Engineer: I have two chains to discuss, each numbered straight along the sequence as shown. The target is a HipA-like protein, possibly one domain of it: MTMLKRFKKYIKSQVKANDLPCTYEQINHNPKFQLKYHDNSIGCLNFSDDVWSFIYADWFKDQNDLQPLFEFPSKEKFYKSAELWPFFESRIPSIMQPKVQEYLESHPSGRNNEVKLLELFGVTSVNNPYKLIINL
The binder is a nanobody, a single antibody domain with three variable loops (CDR1 to CDR3), and this is the starting sequence: EVQLVESGGGLVQTGGSLRLSCTASGSILIFDIMGWYRQVPGTQYELVAGITSDGKPTYEDSVKGRFTISRDNAKNTLYLQMNSLKPEDTGMYYCAGRLINSVLNSWGQGTQVTVSS
Where do they meet?

Analyst: On the target, the site combines a loop around Gln67 to Ser74, a helix containing Pro86, Phe87 and Glu89, and a loop from Asn127 to Tyr130. From the binder, Ile33 in CDR1 and Ala96 in CDR3 pack on target Phe70, and Arg98 in CDR3 pairs with target Glu71. Lys56 in CDR2 pairs with target Glu89. Framework residues Tyr37, Gln44 and Leu47 also contribute. Every structure and ranking here is computed, not measured, so the predicted effects on binding may be mistaken.

Engineer: Start in CDR3. What about isoleucine in place of Asn101, isoleucine in place of Val103 and lysine in place of Leu104?

Analyst: In the parent sequence, Asn101 shares a backbone-to-backbone hydrogen bond with target Asn127, Val103 packs on target Pro129 and Tyr130, and Leu104 only grazes target Gln67. The mutant ranks lower, so the parent sequence stays. The model finds no dependable placement for it, leaving no new contacts to read. With three mutations together, the cause can't be assigned.

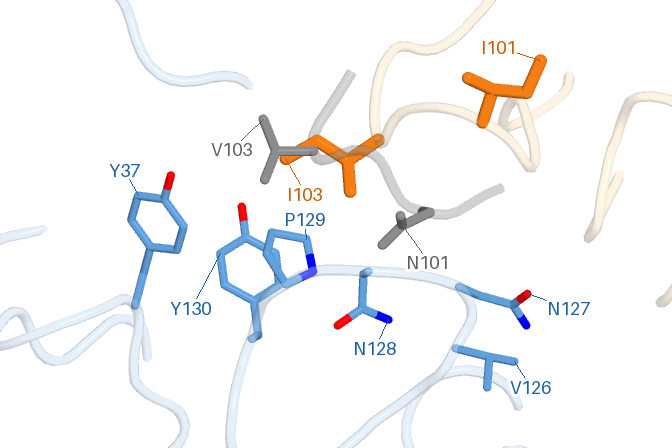
Isoleucine in place of binder Val103 and Asn101, with old side chains in gray, new ones in orange and target Tyr37, Val126, Asn127, Asn128, Pro129 and Tyr130 in blue. Only one of the repeated predictions is pictured each time, with dashes for its possible hydrogen bonds; the description keeps to bonds found in a majority of the models.

Engineer: Now a single mutation in the same loop: isoleucine in place of Arg98.

Analyst: Arg98 packs on target Phe70 and Phe87 and forms a salt bridge with target Glu71. This mutant ranks far lower and is not carried forward. Its predicted position is too uncertain to give contacts. A likely reason is that isoleucine has neither the charge nor the hydrogen-bonding ability of arginine.

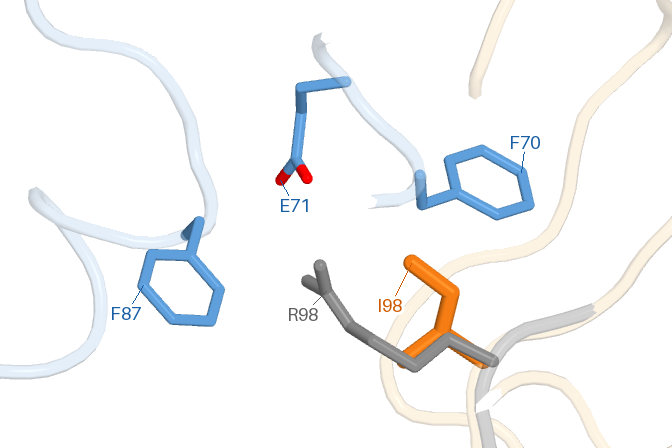
Isoleucine in place of binder Arg98, laid onto the earlier design's pose, with target Phe70, Glu71 and Phe87.

Engineer: Consider three more CDR3 mutations: phenylalanine in place of Leu99, valine in place of Ile100 and asparagine in place of Ser102.

Analyst: All three old residues sit lightly against the target's far loop: Leu99 near Asn127, Ile100 near Val126 and Asn127, Ser102 near Asn127, Asn128 and Pro129. Even so, the combination is expected to hurt badly, and the parent sequence is kept. The mutant has no reliable modelled pose, and such slight contacts don't explain so large a drop.

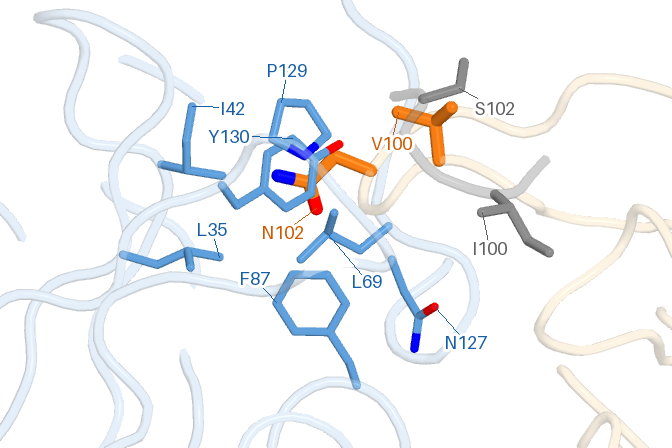
Asparagine in place of binder Ser102 and valine in place of Ile100, laid onto the earlier design's pose, with target Leu35, Ile42, Leu69, Phe87, Asn127, Pro129 and Tyr130.

Engineer: What if serine replaces Gly97, arginine replaces Leu99 and leucine replaces Asn101?

Analyst: Gly97 lies lightly against target Phe70, Leu99 lightly against target Asn127, and Asn101 holds its backbone bond to Asn127. The mutant ranks level with the parent sequence, which therefore stays. Leu101 keeps the backbone bond and adds packing on target Asn127 and Asn128, while Ser97 and Arg99 make the same light contacts as before. Binder Leu47 gains target Glu71, but Ile33 loses Pro86 and Arg98 loses its salt bridge. The gains and losses may roughly cancel.

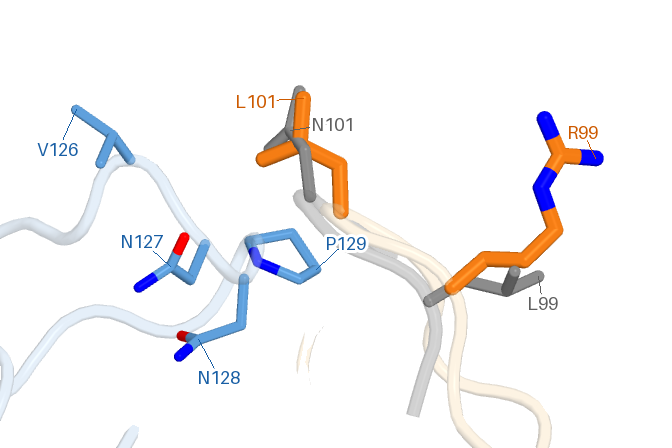
Leucine in place of binder Asn101 and arginine in place of Leu99, with target Val126, Asn127, Asn128 and Pro129.

Engineer: Next, methionine in place of Lys56 in CDR2, with glutamine in place of Asn101 and histidine in place of Asn105 in CDR3.

Analyst: Lys56 makes the salt bridge with target Glu89, Asn101 the backbone bond with target Asn127, and Asn105 a hydrogen bond from its own backbone to target Gln67. This mutant ranks far lower, and the parent sequence is unchanged. No trustworthy pose emerges. Uncharged methionine cannot pair with Glu89, which may contribute, but the other two mutations could matter as much.

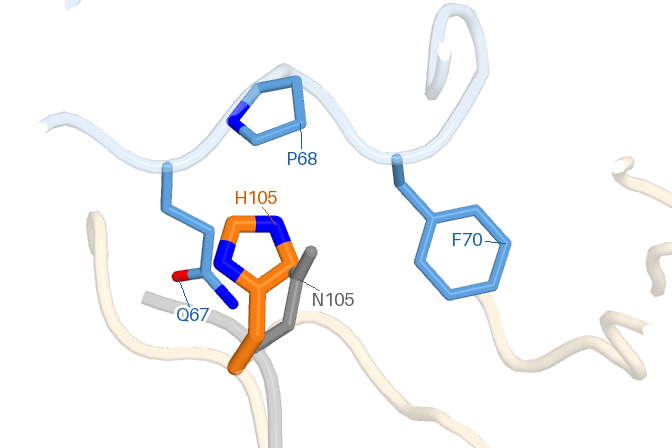
Histidine in place of binder Asn105, laid onto the earlier design's pose, with target Gln67, Pro68 and Phe70.

Engineer: Staying in CDR2, try tyrosine in place of Thr52 alone.

Analyst: Thr52 packs on target Pro86 and does little else. The mutant ranks higher and becomes the new parent sequence. Tyr52 still packs on Pro86, and also packs on and hydrogen-bonds to target Glu71. Ile33 shifts its packing from Pro86 to Glu71. The probable benefit is tyrosine's size and its polar hydroxyl, which let one side chain serve both a greasy and an acidic neighbor.

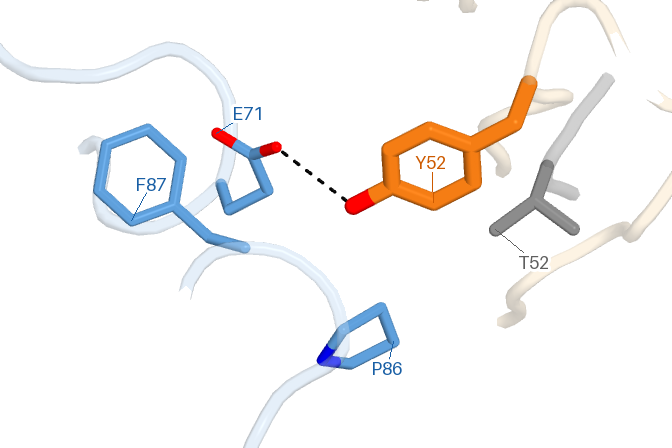
Tyrosine in place of binder Thr52, with target Glu71, Pro86 and Phe87.

Engineer: With Tyr52 in place, what do leucine for Arg98, threonine for Ser102 and threonine for Val103 do?

Analyst: Arg98 still packs on target Phe70 and Phe87 and pairs with Glu71. Ser102 brushes target Pro129, and Val103 packs on target Tyr37 and Tyr130. Together the mutations are expected to hurt severely, so Tyr52's sequence remains the parent. Again the model can't place the mutant with confidence. Leucine, like isoleucine, lacks arginine's charge, a plausible part of the problem, though the two threonines aren't separated from it.

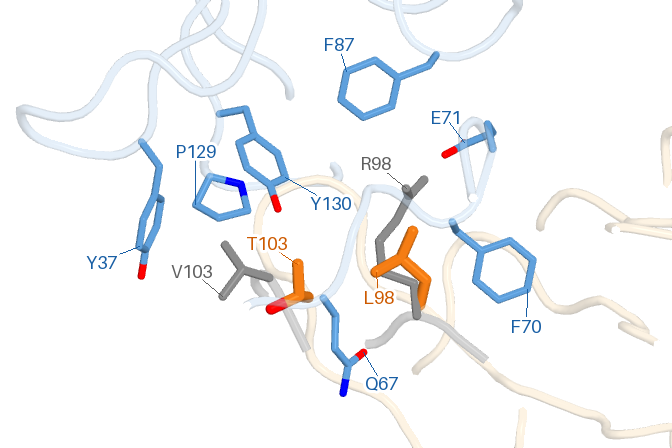
Leucine in place of binder Arg98 and threonine in place of Val103, laid onto the earlier design's pose, with target Tyr37, Gln67, Phe70, Glu71, Phe87, Pro129 and Tyr130.

Engineer: Here is a set spanning two loops: leucine in place of Ile33 in CDR1, isoleucine in place of Val103 and arginine in place of Leu104 in CDR3.

Analyst: Ile33 packs on target Phe70 and Glu71, Val103 on target Tyr37 and Tyr130, and Leu104 slightly touches target Gln67. The mutant ranks far lower and is dropped. Yet each new residue makes the same listed contacts as the one it replaces. The contacts give no explanation for the fall.

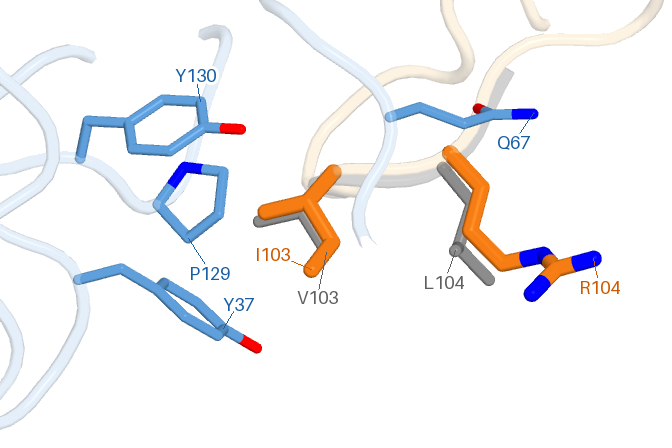
Isoleucine in place of binder Val103 and arginine in place of Leu104, with target Tyr37, Gln67, Pro129 and Tyr130.

Engineer: Does CDR2 accept threonine in place of Tyr52, glycine in place of Asp54 and lysine in place of Pro57?

Analyst: Tyr52 bonds to target Glu71 and packs on Glu71 and Pro86; Asp54 and Pro57 have no steady target contact. There is no real change in rank, and the parent sequence keeps Tyr52. Thr52 packs on Pro86 alone, Ile33 returns to Pro86 from Glu71, and Val103 loses target Tyr37. Gly54 and Lys57 still make no steady contact. Something may be compensating for the lost tyrosine contacts, but the model doesn't show what.

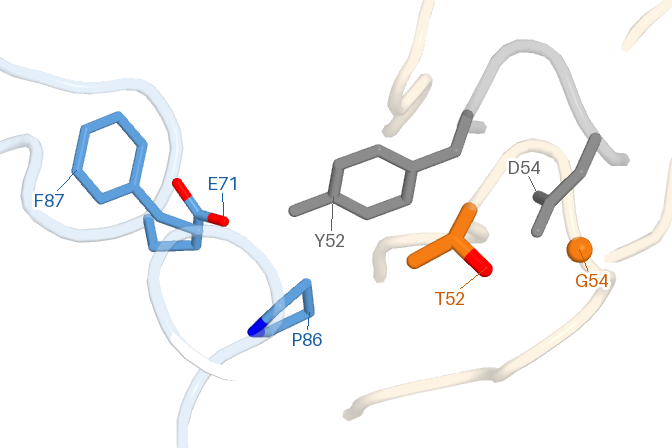
Threonine in place of binder Tyr52 and glycine in place of Asp54, with target Glu71, Pro86 and Phe87.

Engineer: And lysine in place of Ile100, by itself?

Analyst: Ile100, near the tip of CDR3, lightly touches target Val126 and Asn127. The mutant ranks about equal to the parent sequence, which is retained. Lys100 keeps only the light touch on Asn127. Since the old side chain gains little from the target, replacing it probably costs little.

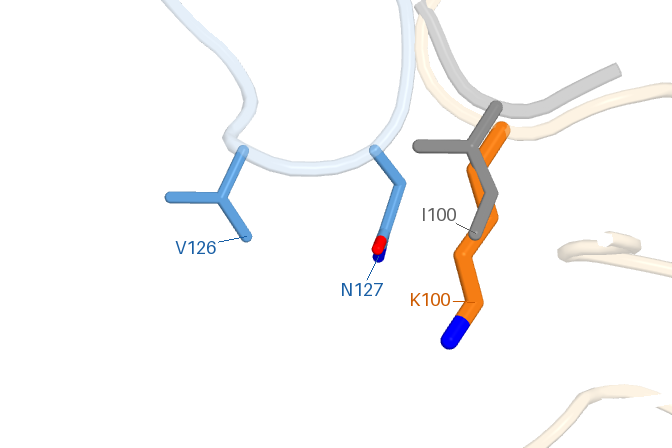
Lysine in place of binder Ile100, with target Val126 and Asn127.

Engineer: Move to the end of CDR3, with lysine in place of Asn105 as the only mutation.

Analyst: Asn105 uses its backbone to hydrogen-bond to target Gln67, and a further hydrogen bond to Gln67 is present in this parent sequence. The mutant ranks far lower; the parent sequence stands. There is no dependable pose to compare. Lysine is longer than asparagine and charged, which may not suit this spot.

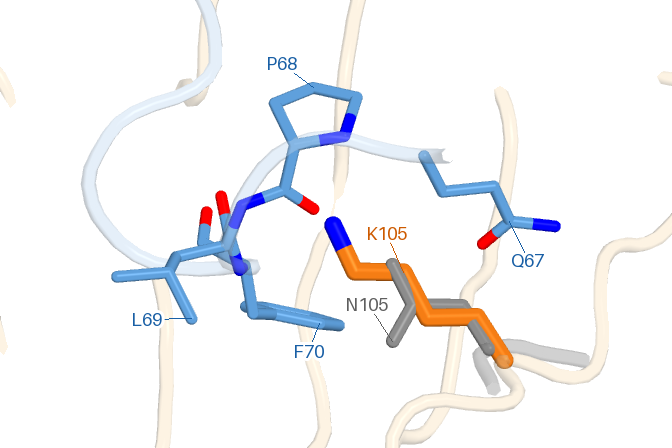
Lysine in place of binder Asn105, laid onto the earlier design's pose, with target Gln67, Pro68, Leu69 and Phe70.

Engineer: What about alanine in place of Asp32 in CDR1?

Analyst: Asp32 packs on target Asn127. The mutation is expected to hurt, by a plain margin, so Asp32 stays. Ala32 still packs on Asn127; elsewhere Leu47 gains target Pro73 and Arg98 loses target Phe87. Loss of the acidic group is a possible cause, although the parent model shows no bond from it to the target.

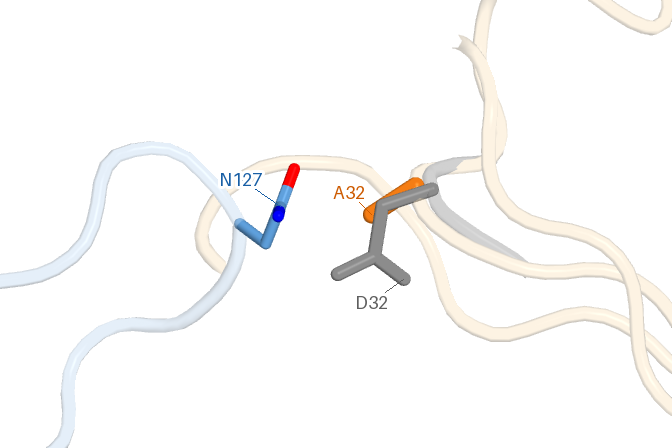
Alanine in place of binder Asp32, with target Asn127.

Engineer: Then take glutamate in place of Asp32, phenylalanine in place of Asn101 and lysine in place of Leu104.

Analyst: Asp32 packs on target Asn127, Asn101 has its backbone bond to Asn127, and Leu104 barely reaches Gln67. This mutant ranks higher, and all three mutations pass into the parent sequence. Glu32 adds a hydrogen bond to target Asn128. Phe101 keeps the backbone bond and spreads over Val126, Asn127, Asn128 and Pro129, while Lys104 packs on Gln67. Arg98 gives up its Glu71 salt bridge and Phe70 packing for Leu69 and a side-chain hydrogen bond to the backbone of Pro68. Ile33 loses Glu71, and Ile100 gains packing on Asn127. Phenylalanine's broad aromatic surface may help, but the three mutations share the credit.

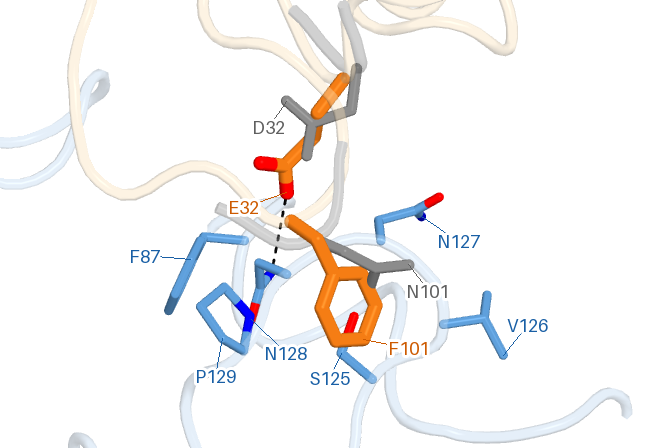
Phenylalanine in place of binder Asn101 and glutamate in place of Asp32, with target Phe87, Ser125, Val126, Asn127, Asn128 and Pro129.

Engineer: From there, consider aspartate in place of Glu32, threonine in place of Tyr52 and tyrosine in place of Lys104.

Analyst: Glu32 packs on target Asn127 and bonds to Asn128, Tyr52 engages target Glu71 and Pro86, and Lys104 packs on target Gln67. The mutant drops far down the ranking and is set aside. Asp32 keeps only Asn127, Thr52 scarcely meets Pro86, and Tyr104 still packs on Gln67. Arg98 regains Phe70 and its Glu71 salt bridge but loses Pro68 and Leu69; Ile33 gains Pro86 as Lys56 loses it. The shorter side chains at 32 and 52 may give up useful reach, though the three effects can't be separated.

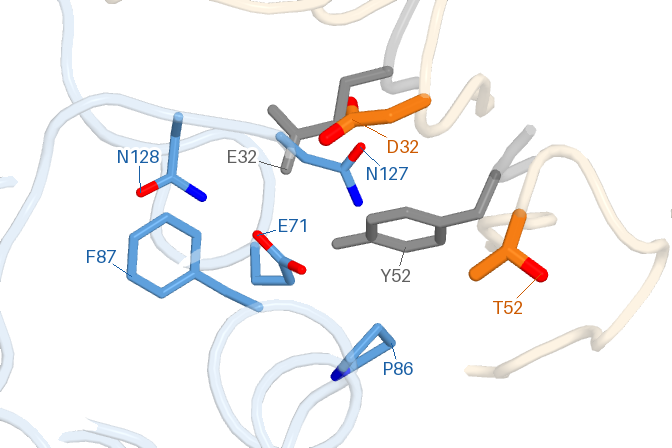
Threonine in place of binder Tyr52 and aspartate in place of Glu32, with target Glu71, Pro86, Phe87, Asn127 and Asn128.

Engineer: Back to position 100: leucine in place of Ile100.

Analyst: Ile100 now packs on target Asn127. The substitution is expected to make no meaningful difference, so isoleucine remains. Leu100 packs on Asn127 too, and Glu32 adds packing on Asn128. The two side chains are alike in size and greasiness, which fits the flat result.

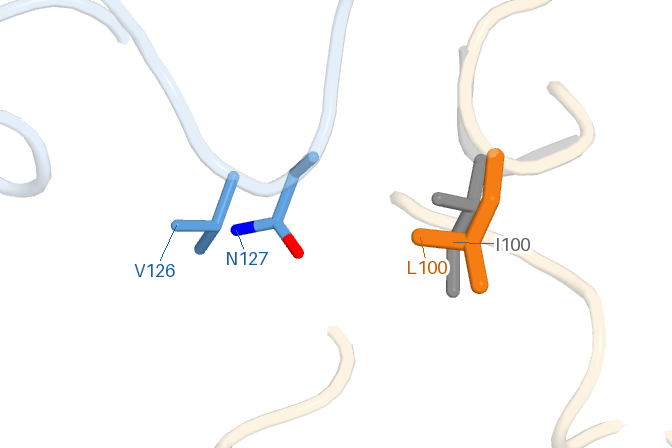
Leucine in place of binder Ile100, with target Val126 and Asn127.

Engineer: Combine arginine in place of Lys56 and isoleucine in place of Pro57 in CDR2 with alanine in place of Ile100 in CDR3.

Analyst: Lys56 packs on target Pro86 and pairs with Glu89, Pro57 has no steady contact, and Ile100 packs on target Asn127. The mutant ranks higher and replaces the parent sequence. Arg56 keeps the Glu89 salt bridge and Pro86 packing and adds target Ser90. Ile57 lightly meets Pro86, while Ala100 retains only a slight touch on Asn127. Tyr52 gains Phe87, and Thr58 gains Glu71 and Pro86. Arginine's larger charged group may suit this acidic patch, but the gain belongs to the set.

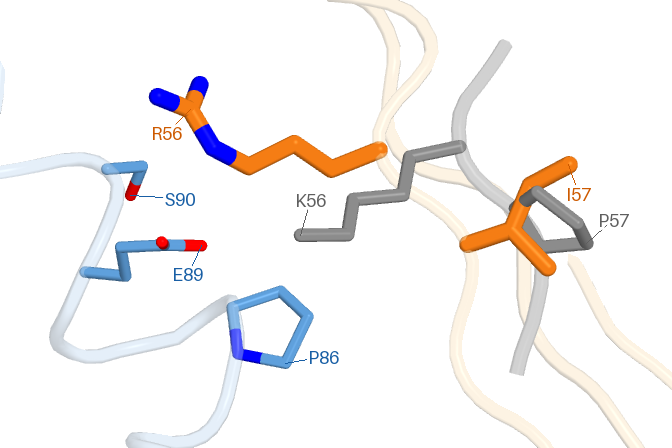
Arginine in place of binder Lys56 and isoleucine in place of Pro57, with target Pro86, Glu89 and Ser90.

Engineer: Now tryptophan in place of Met34 in CDR1, valine in place of Ala96 and asparagine in place of Phe101 in CDR3.

Analyst: Met34 lightly touches target Phe70, Ala96 packs on Phe70, and Phe101 covers target Val126 through Pro129 while holding its backbone bond to Asn127. The mutant ranks lower, and the parent sequence keeps all three residues. Trp34 and Val96 repeat the old contacts. Asn101 keeps the backbone bond but packs only on Asn128. Thr58 loses Pro86, Lys104 loses Gln67, and Asn105 loses Phe70. Asparagine's smaller, polar side chain offers less packing surface, a likely but unisolated factor.

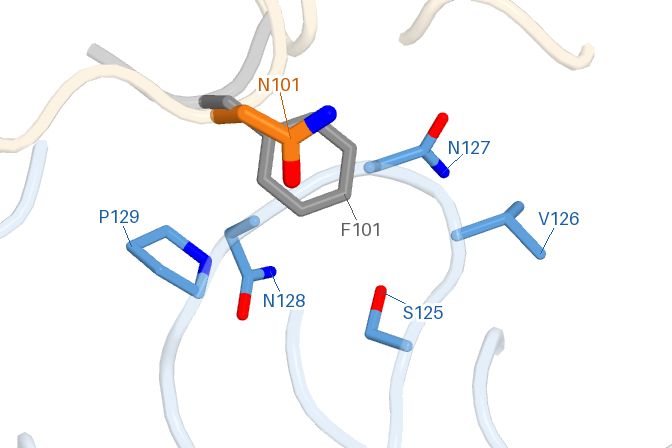
Asparagine in place of binder Phe101, with target Ser125, Val126, Asn127, Asn128 and Pro129.

Engineer: And glutamate in place of Gly35 in CDR1, leucine in place of Ile57 in CDR2 and proline in place of Val103 in CDR3?

Analyst: Gly35 lies lightly against target Phe70, Ile57 lightly against target Pro86, and Val103 packs on target Tyr37 and Tyr130. The mutant ranks far lower, leaving the parent sequence as it was. Its pose can't be modelled with confidence. Glutamate brings bulk and charge close to greasy Phe70, which could be harmful, but no mutation is tested alone.

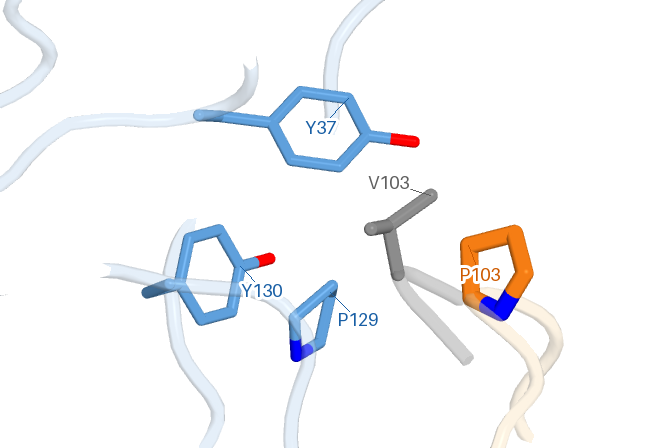
Proline in place of binder Val103, laid onto the earlier design's pose, with target Tyr37, Pro129 and Tyr130.

Engineer: Which sequence ranks highest overall?

Analyst: The parent sequence carrying Glu32, Tyr52, Arg56, Ile57, Ala100, Phe101 and Lys104. It ranks far higher than the starting sequence, with a confidently predicted interface: EVQLVESGGGLVQTGGSLRLSCTASGSILIFEIMGWYRQVPGTQYELVAGIYSDGRITYEDSVKGRFTISRDNAKNTLYLQMNSLKPEDTGMYYCAGRLAFSVKNSWGQGTQVTVSS

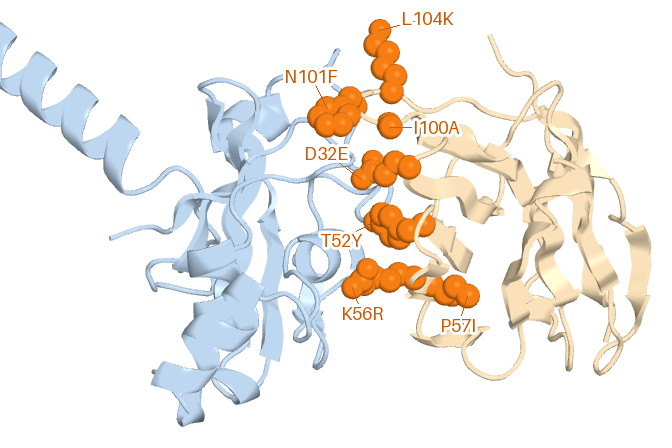
The whole final complex, with the target in pale blue, the binder in pale orange and the side chains that differ from the start as orange spheres.

Engineer: What does this target want from a binder?

Analyst: The predictions favor arginine at 98 most clearly: isoleucine alone ranks far lower, and leucine does so within a set. Its salt bridge to target Glu71 isn't essential, since the best design instead bonds to the backbone of Pro68. Asparagine at 105, beside target Gln67, also looks worth keeping; lysine alone is expected to hurt badly, and histidine appears in another failing set.

Near the target's helix, position 52 favors a large aromatic with a polar end, able to reach Glu71 and Pro86. Tyrosine helps alone, although one set returning to threonine ranks level. Position 56 favors a positive charge for Glu89, with arginine part of a gain and methionine part of a large loss.

Against the Asn127 to Pro129 loop, position 101 appears to favor a broad aromatic, with its backbone bond to Asn127 preserved. Leucine is neutral in its set, while isoleucine, glutamine and a return to asparagine all occur in lower-ranking sets. Position 32 favors an acid: alanine alone hurts, and glutamate, which reaches Asn128, belongs to a gain.

Valine at 103 is the cautious choice beside target Tyr37 and Tyr130, because isoleucine, threonine and proline appear only in losing sets. Position 100 is forgiving, as lysine and leucine each change little alone. Lysine at 104 packs on Gln67 in the best design, but its own value is unproven. Above all, avoid removing charge at 98 or 56, and don't assume that preserved contacts guarantee a preserved ranking.